A binder at this site must satisfy two kinds of surface at once. Several lysines and arginines stand close together and call for negative charge, yet acidic residues sit among them and repel it. Between the charges lie small nonpolar patches and exposed loop backbone, which reward close fit and well-placed hydrogen bonds. Any side chain reaching for one charge risks approaching its opposite.

The target is phosphoheptose isomerase from Pseudomonadota, and the sequence used may be one domain of it. The binder is a nanobody, numbered here sequentially along the chain. All structures and outcomes below are computer predictions judged at the interface, not measurements.

Target sequence: MQINTKSFLDEYFEEYKKLTFTQDAYENIDKFASLASRVQATNNKLMFAGNGASASIAAHGAVDFTKQGKVRGVTFHDANLMTCFANDFGYDHWIAKALEHYADDGDAVVLISVSGKSPSVVNAAKYAKARGLPVISFSAQTIDNPLRQLSDIKFFVPSMAYNIVENIHSIWLTSTIDAVIGKAEYTTRALVDA

Starting nanobody, the first baseline: QVQLQESGGGLVQPGGSLRLSCAASGSISSLESVGWYRQAPGKQRELVAAILNDGDPYYADSVKGRFTISRDNAKNTVYLQMNSLKPEDTAVYYCTAYTREDLFRYWGQGTQVTVSS

Folding the sequences together gives this model.
Amino acid sequence: MQINTKSFLDEYFEEYKKLTFTQDAYENIDKFASLASRVQATNNKLMFAGNGASASIAAHGAVDFTKQGKVRGVTFHDANLMTCFANDFGYDHWIAKALEHYADDGDAVVLISVSGKSPSVVNAAKYAKARGLPVISFSAQTIDNPLRQLSDIKFFVPSMAYNIVENIHSIWLTSTIDAVIGKAEYTTRALVDA
Amino acid sequence: QVQLQESGGGLVQPGGSLRLSCAASGSISSLESVGWYRQAPGKQRELVAAILNDGDPYYADSVKGRFTISRDNAKNTVYLQMNSLKPEDTAVYYCTAYTREDLFRYWGQGTQVTVSS
């Protein structure tokens, strides 16, 4: 039986609708926006990390929080830093080691992992909790995943569909940034002048 | 609203041992970690050890193998057993607790540990 593309896309995009616009997501966006405002007010920073596509989502979130949201966001996804820490401490620990060196009291940590099981991300969350830093996570698949269990603000997509999960994670992250800004439409000149 | 009460500090000779206690009370159902920081004169406060809700411990490199953190869930008390104490361990030791409800770290009053001959 041949796939009807319209029927496939109707069902495919209905899944986005069901998974994206949830009460929990709205509450978590509000909590994250409030935490981001506190981080800004105390002259602190958000520290973002993830693997693969989640690293890309994390890294761009750091840029947008900084440039548009006026809340300092950083990543540690520099190849020199990553390879040095992974070689010396193991890949499972490089994010936690980066947090150890770069975190200040009052900072918060944003961790993105579809499975919520990646050891590098889970170990970062464990360090953040030991340090008393708030953990915001974006995860999926199984609700009991260790990243979600360790986290304070828990964005969760109950789906095995990698592309849908990753896009929804990005939607929720950028929605939070726009909520901090208070609008979705802005120009490059307006951001520069502000 | 978490209250933390430290005890067990004091003066000890190098090579000696002390056990610090931290009793937590108040709104403790949202506690995510309880631990110890220390601050020596002229230095910034540093994390020494912490214990997570699942019992998983964390230790700073400077104290690994000498200090042990443990928890008595029945008493809501966290202990720091400090063995093989060195003059460099001299500091005010603060019990700390992190709560998910407040996303905030609470601090005890601190207890002095002095290691000198």

The first mutant combined three substitutions: leucine 52 to phenylalanine, arginine 100 to glutamine and arginine 105 to histidine. In the baseline, Leu52 lay against target Lys126, Lys129 and Ala130. Arg100 formed a salt bridge with target Asp152 but sat near Lys129 and Lys154, and Arg105 paired with target Asp105. The result was a large predicted loss. The model settled on no reliable pose, so new contacts cannot be described; giving up two charged partners at once may have contributed.

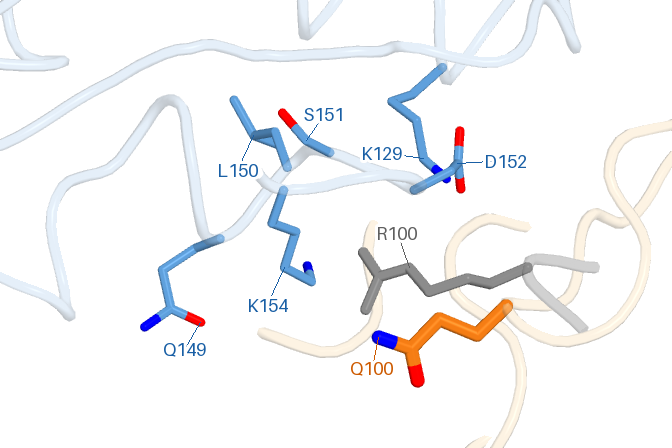
Arginine 100 to glutamine, with the old side chain gray, the new one orange and the target's residues, including Lys129, Asp152 and Lys154, blue. Dashes in these pictures mark polar contacts in a single prediction; a bond that most other predictions lack is treated as absent in the text.

The next mutant carried glutamate 32 to tyrosine, leucine 52 to valine and arginine 100 to isoleucine. Glu32 had formed a salt bridge with target Lys129; Leu52 and Arg100 had the contacts already described. Predicted affinity fell sharply, again without a trustworthy pose. Two salt-bridging side chains had become uncharged, a likely but unproven cause.

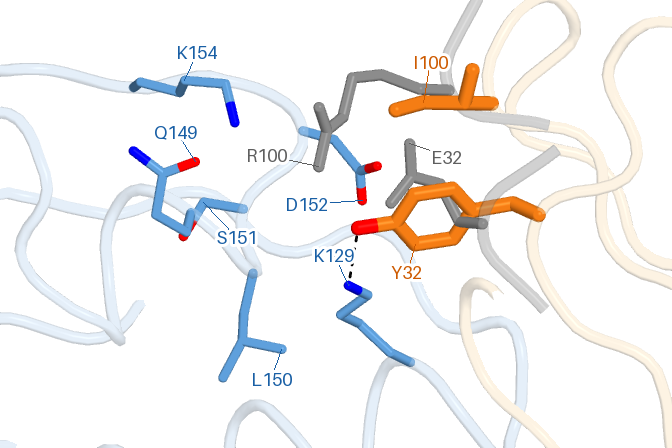
Arginine 100 to isoleucine and glutamate 32 to tyrosine, near target Lys129, Asp152 and Lys154.

Arginine 100 to phenylalanine was then tried alone, replacing the side chain that bridged to target Asp152 and hydrogen-bonded to the backbone of Gln149 and Ser151. The mutant showed a plain predicted loss. Phe100 lay against target Pro134, Asp152 and Ile153, but the salt bridge was gone, and elsewhere binder Tyr58 lost its hydrogen bond to target Glu100. The new nonpolar contact probably did not repay those polar ones.

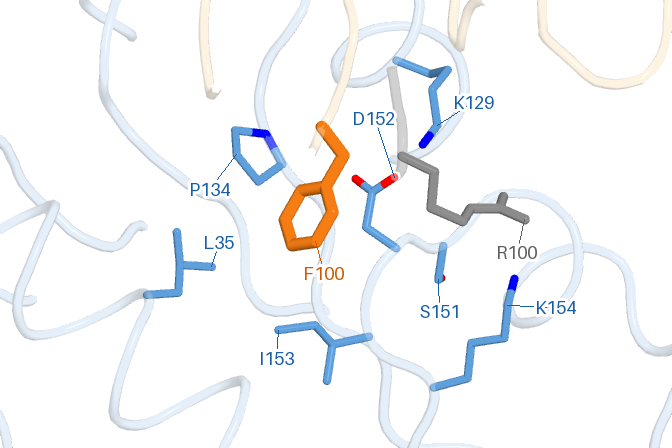
Arginine 100 to phenylalanine, near target Pro134, Asp152 and Ile153.

Serine 33 to histidine came next. The serine side chain had hydrogen-bonded to the backbone of target Lys129. The outcome was a large predicted loss, and the mutant's pose was too uncertain to read contacts from. Histidine is much bulkier than serine, so crowding is a plausible reason.

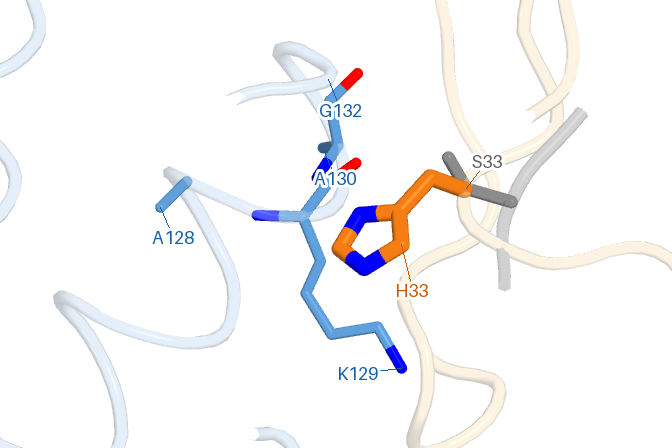
Serine 33 to histidine, laid onto the earlier design's pose, near target Lys129 and Ala130.

Aspartate 56 to glutamine changed a residue that formed a salt bridge with target Lys126. Predicted affinity fell, though less severely than with histidine 33. Gln56 kept only a slight contact with Lys126, while neighboring binder Asn53 gained a hydrogen bond to target Lys129. Glutamine is polar but uncharged, which probably explains the weaker hold on the lysine.

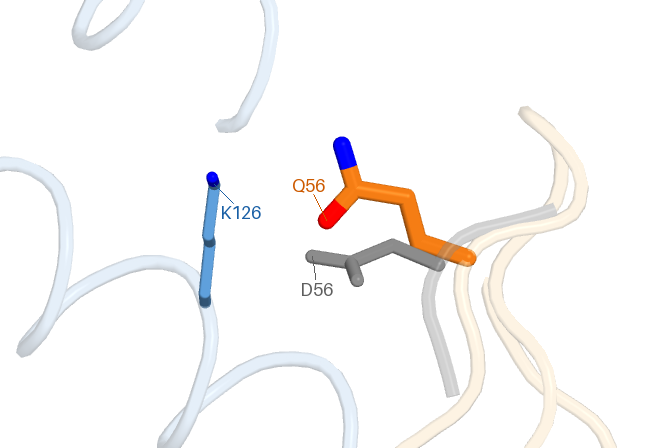
Aspartate 56 to glutamine, facing target Lys126.

Phenylalanine 104 to leucine altered a side chain with no steady contact to the target. This substitution brought a predicted gain, and Leu104 was carried into the baseline. The leucine rested against target Arg38, perhaps because its smaller, flexible side chain could settle along the nonpolar part of the arginine.

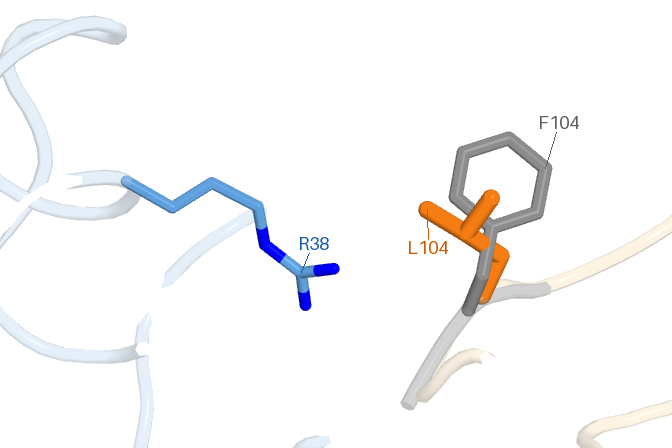
Phenylalanine 104 to leucine, beside target Arg38.

On the new baseline, serine 33 was changed again, this time to lysine. The serine still hydrogen-bonded to the backbone of target Lys129. The mutant suffered a large predicted loss and gave no dependable pose. Lysine is both larger than serine and positively charged, a doubtful match for a position beside another lysine.

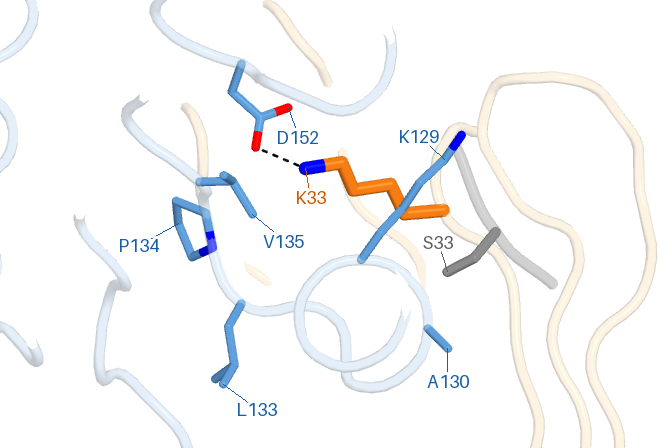
Serine 33 to lysine, near target Lys129, Ala130 and Asp152.

Arginine 105 to leucine removed a salt bridge with target Asp105 and a side-chain hydrogen bond to the backbone of target Arg131, whose own positive charge lay close by. Predicted affinity rose, and Leu105 joined Leu104 in the baseline. The new side chain made only light contact with target Arg131 and Gly132. Relief from the repulsion between arginines may have outweighed the lost bonds, but the contacts alone do not settle it.

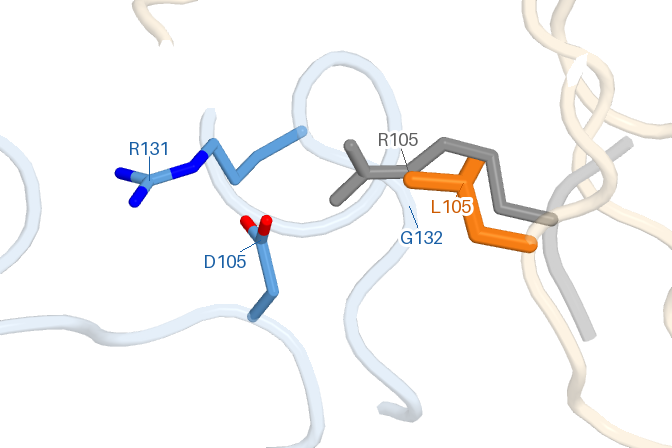
Arginine 105 to leucine, near target Asp105, Arg131 and Gly132.

Three substitutions followed together: alanine 50 to lysine, leucine 103 to phenylalanine and leucine 104 to valine. Ala50 had touched target Ala130; Leu103 had nestled against target Leu35, Pro134 and Asp152, with its backbone hydrogen-bonded to Arg38; Leu104 had rested on Arg38. This mutant took a large predicted loss, with no pose firm enough to interpret. A long, charged lysine replacing an alanine against a nonpolar partner is one suspect among three.

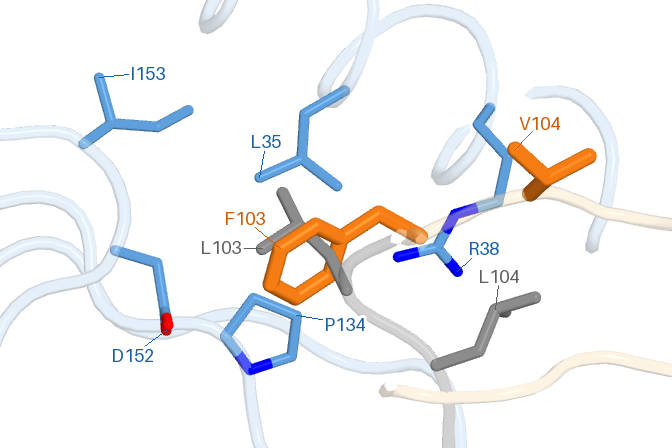
Leucine 103 to phenylalanine and leucine 104 to valine, near target Leu35, Arg38 and Pro134.

Another triple mutant joined leucine 52 to phenylalanine, tyrosine 58 to arginine and tyrosine 98 to asparagine. Leu52 now touched target Lys129 and Ala130, and Tyr58 covered Tyr127 and Ala130. Tyr98 lay across Gly132, Leu133, Pro134 and Asp152, with a hydrogen bond to Asp152. Predicted affinity dropped steeply and the binding pose was lost to confident modeling. Two aromatic rings had been removed, which may have cost much of the nonpolar cover, though the shares cannot be separated.

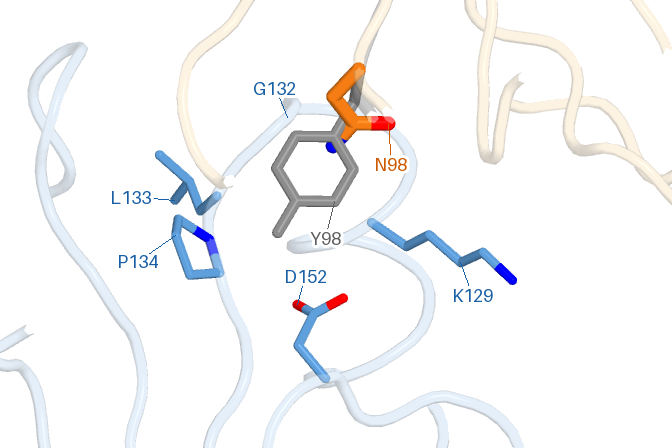
Tyrosine 98 to asparagine, laid onto the earlier design's pose, near target Leu133, Pro134 and Asp152.

Tyrosine 58 was next replaced alone, by proline, putting its contacts with target Tyr127 and Ala130 at stake. The consequence was a large predicted loss. Pro58 still touched Ala130 but no longer Tyr127, and binder Leu47 lost its contact with target Arg131. Proline is smaller and has no aromatic ring, so it probably could not cover the same surface.

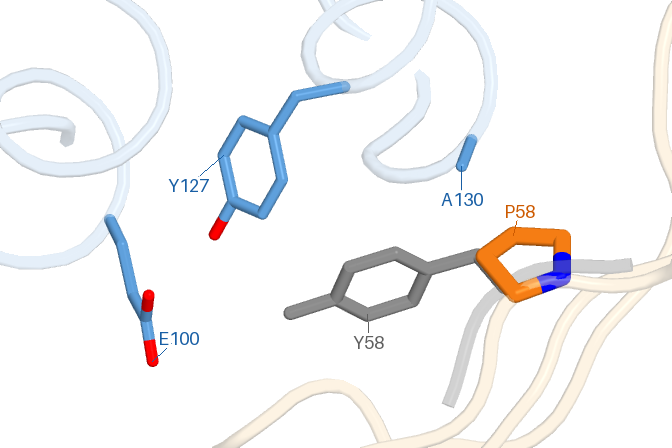
Tyrosine 58 to proline, near target Tyr127 and Ala130.

The same position then received histidine in place of tyrosine, with the same two target neighbors in play. Predicted affinity stayed about level, and the baseline kept its tyrosine. His58 retained contact with both Tyr127 and Ala130, as might be expected of another aromatic ring.

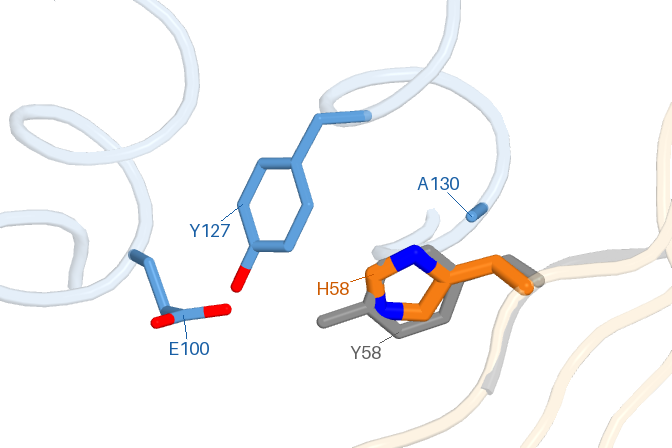
Tyrosine 58 to histidine, near target Tyr127 and Ala130.

Serine 33 to arginine, alanine 50 to aspartate and leucine 103 to aspartate were combined next. The residues replaced had supplied, in turn, the hydrogen bond to the Lys129 backbone, the contact with target Ala130, and the nonpolar contacts with Leu35 and Pro134. The mutant had a large predicted loss and no well-defined pose. Charge had been placed at three positions that previously held small or nonpolar side chains, a probable source of trouble.

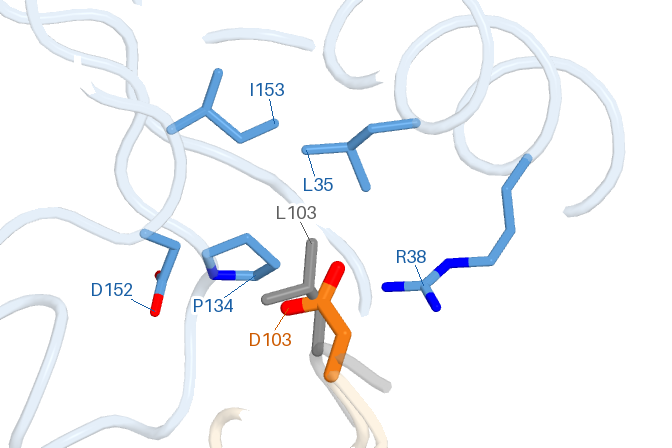
Leucine 103 to aspartate, laid onto the earlier design's pose, near target Leu35, Pro134 and Asp152.

Glutamate 32 to aspartate, threonine 99 to serine and arginine 100 to glycine made up the following mutant. Glu32 held its salt bridge with target Lys129, Thr99 had no steady target contact, and Arg100 still balanced its bridge to Asp152 against nearby Lys129 and Lys154. Together they gave a predicted gain, and all three entered the baseline. Asp32 kept the salt bridge, though it now sat near target Asp152; Ser99 remained without steady contact, and Gly100 only grazed Asp152. Removing the arginine's repulsion from the two lysines may have helped, but no single substitution can claim the gain.

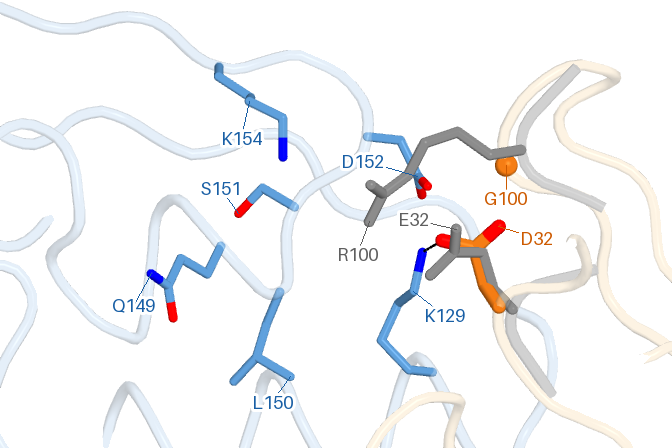
Arginine 100 to glycine and glutamate 32 to aspartate, near target Lys129, Asp152 and Lys154.

Leucine 103 to proline tested the residue touching target Leu35, Pro134 and Asp152, whose backbone also hydrogen-bonded to Arg38. Predicted affinity fell by a large margin. Pro103 touched only Pro134, and the backbone hydrogen bonds to Arg38 from both position 103 and neighboring Asp102 disappeared. Proline has no backbone N–H to donate and is rigid, so a disturbed loop is the likely reason.

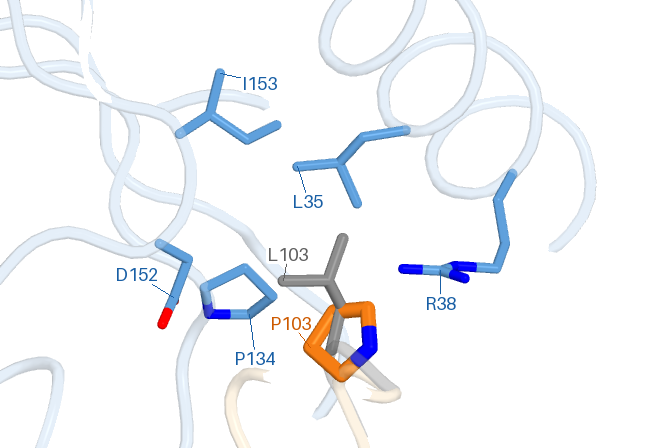
Leucine 103 to proline, near target Leu35, Arg38 and Pro134.

Aspartate 32 to alanine, tyrosine 98 to glutamate and glycine 100 to proline were introduced together. Asp32 had bridged to target Lys129; Tyr98 had spanned Lys129 through Pro134 and hydrogen-bonded to Asp152; Gly100 had barely met Asp152. The outcome was a large predicted loss. Glu98 formed a salt bridge with Lys129 but lay near the like-charged Asp152, Ala32 only brushed Asp152, and Pro100 had no steady contact. The new bridge probably could not replace the tyrosine's broad contact.

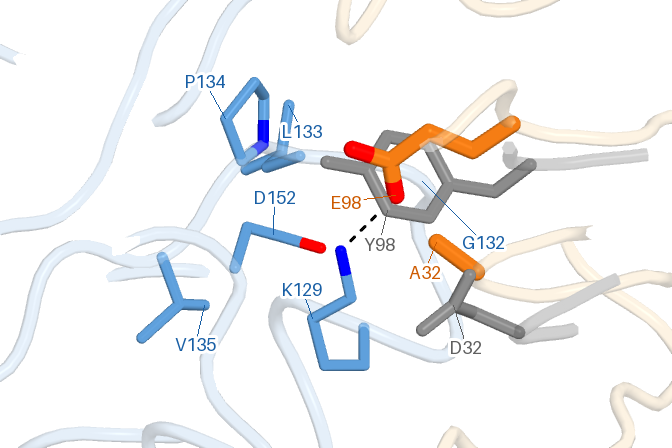
Tyrosine 98 to glutamate and aspartate 32 to alanine, near target Lys129, Pro134 and Asp152.

Serine 33 to lysine returned, now with glycine 100 to lysine and leucine 103 to methionine. The old residues offered the hydrogen bond to the Lys129 backbone, a faint touch on Asp152, and the nonpolar contacts around Leu35 and Pro134. Again the predicted loss was large. Met103 kept Leu103's contacts and added Ile153, while Lys33 reached Ala130 and its backbone. However, Lys100 sat near like-charged Lys154, and the salt bridge between binder Asp56 and target Lys126 was lost. Added positive charge is the likelier culprit, given how well methionine preserved its contacts.

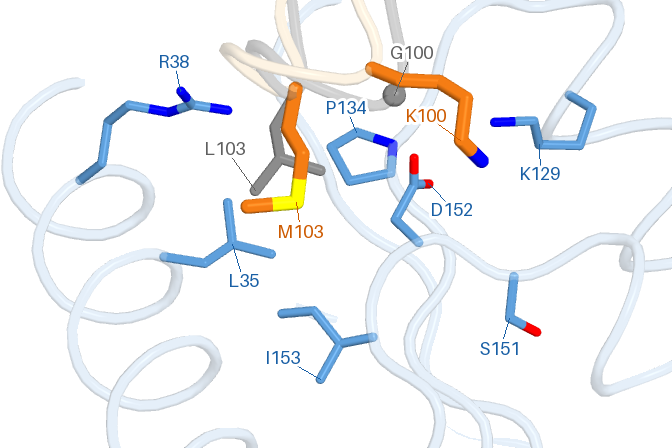
Leucine 103 to methionine and glycine 100 to lysine, near target Leu35, Pro134 and Asp152.

The overall best was therefore the mutant carrying Asp32, Ser99, Gly100, Leu104 and Leu105, predicted to bind far more strongly than the starting nanobody.

Final sequence: QVQLQESGGGLVQPGGSLRLSCAASGSISSLDSVGWYRQAPGKQRELVAAILNDGDPYYADSVKGRFTISRDNAKNTVYLQMNSLKPEDTAVYYCTAYSGEDLLLYWGQGTQVTVSS

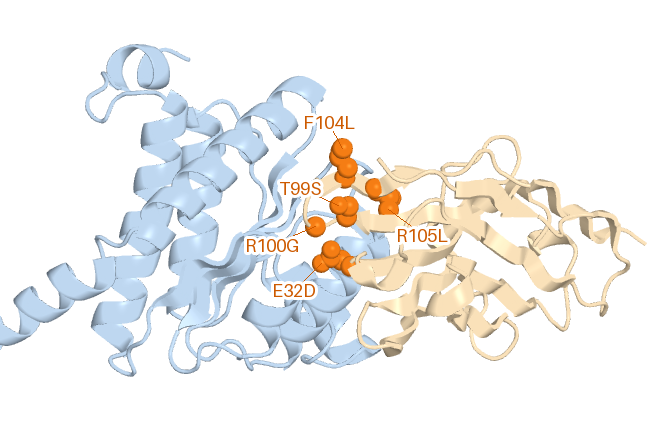
The whole final complex, with the target pale blue, the binder pale orange and the side chains that differ from the start shown as orange spheres.

For this target, the predictions favor a binder that places acids at 32 and 56, facing target Lys129 and Lys126. Aspartate and glutamate both served at 32, while glutamine at 56 was a loss on its own. Position 33 favors a small serine that bonds to the Lys129 backbone; histidine and lysine each failed there alone. Position 58 wants an aromatic ring over Tyr127 and Ala130, and tyrosine or histidine will do. Tyr98 appears valuable for joining nonpolar cover to a hydrogen bond with Asp152, though its replacements were tried only in combinations.

Leucine suits 103, where proline should be avoided, and also 104 and 105, where it improved on phenylalanine and arginine respectively. Small, nonpolar Ala50 and Leu52 are best left alone, a tentative point since their substitutions always came in groups. Position 100 is less settled: phenylalanine lost to arginine, and glycine was favored only alongside two other changes. Above all, the predictions caution against adding positive charge near Lys129 and Lys154, or trading close nonpolar contact for a lone new charge.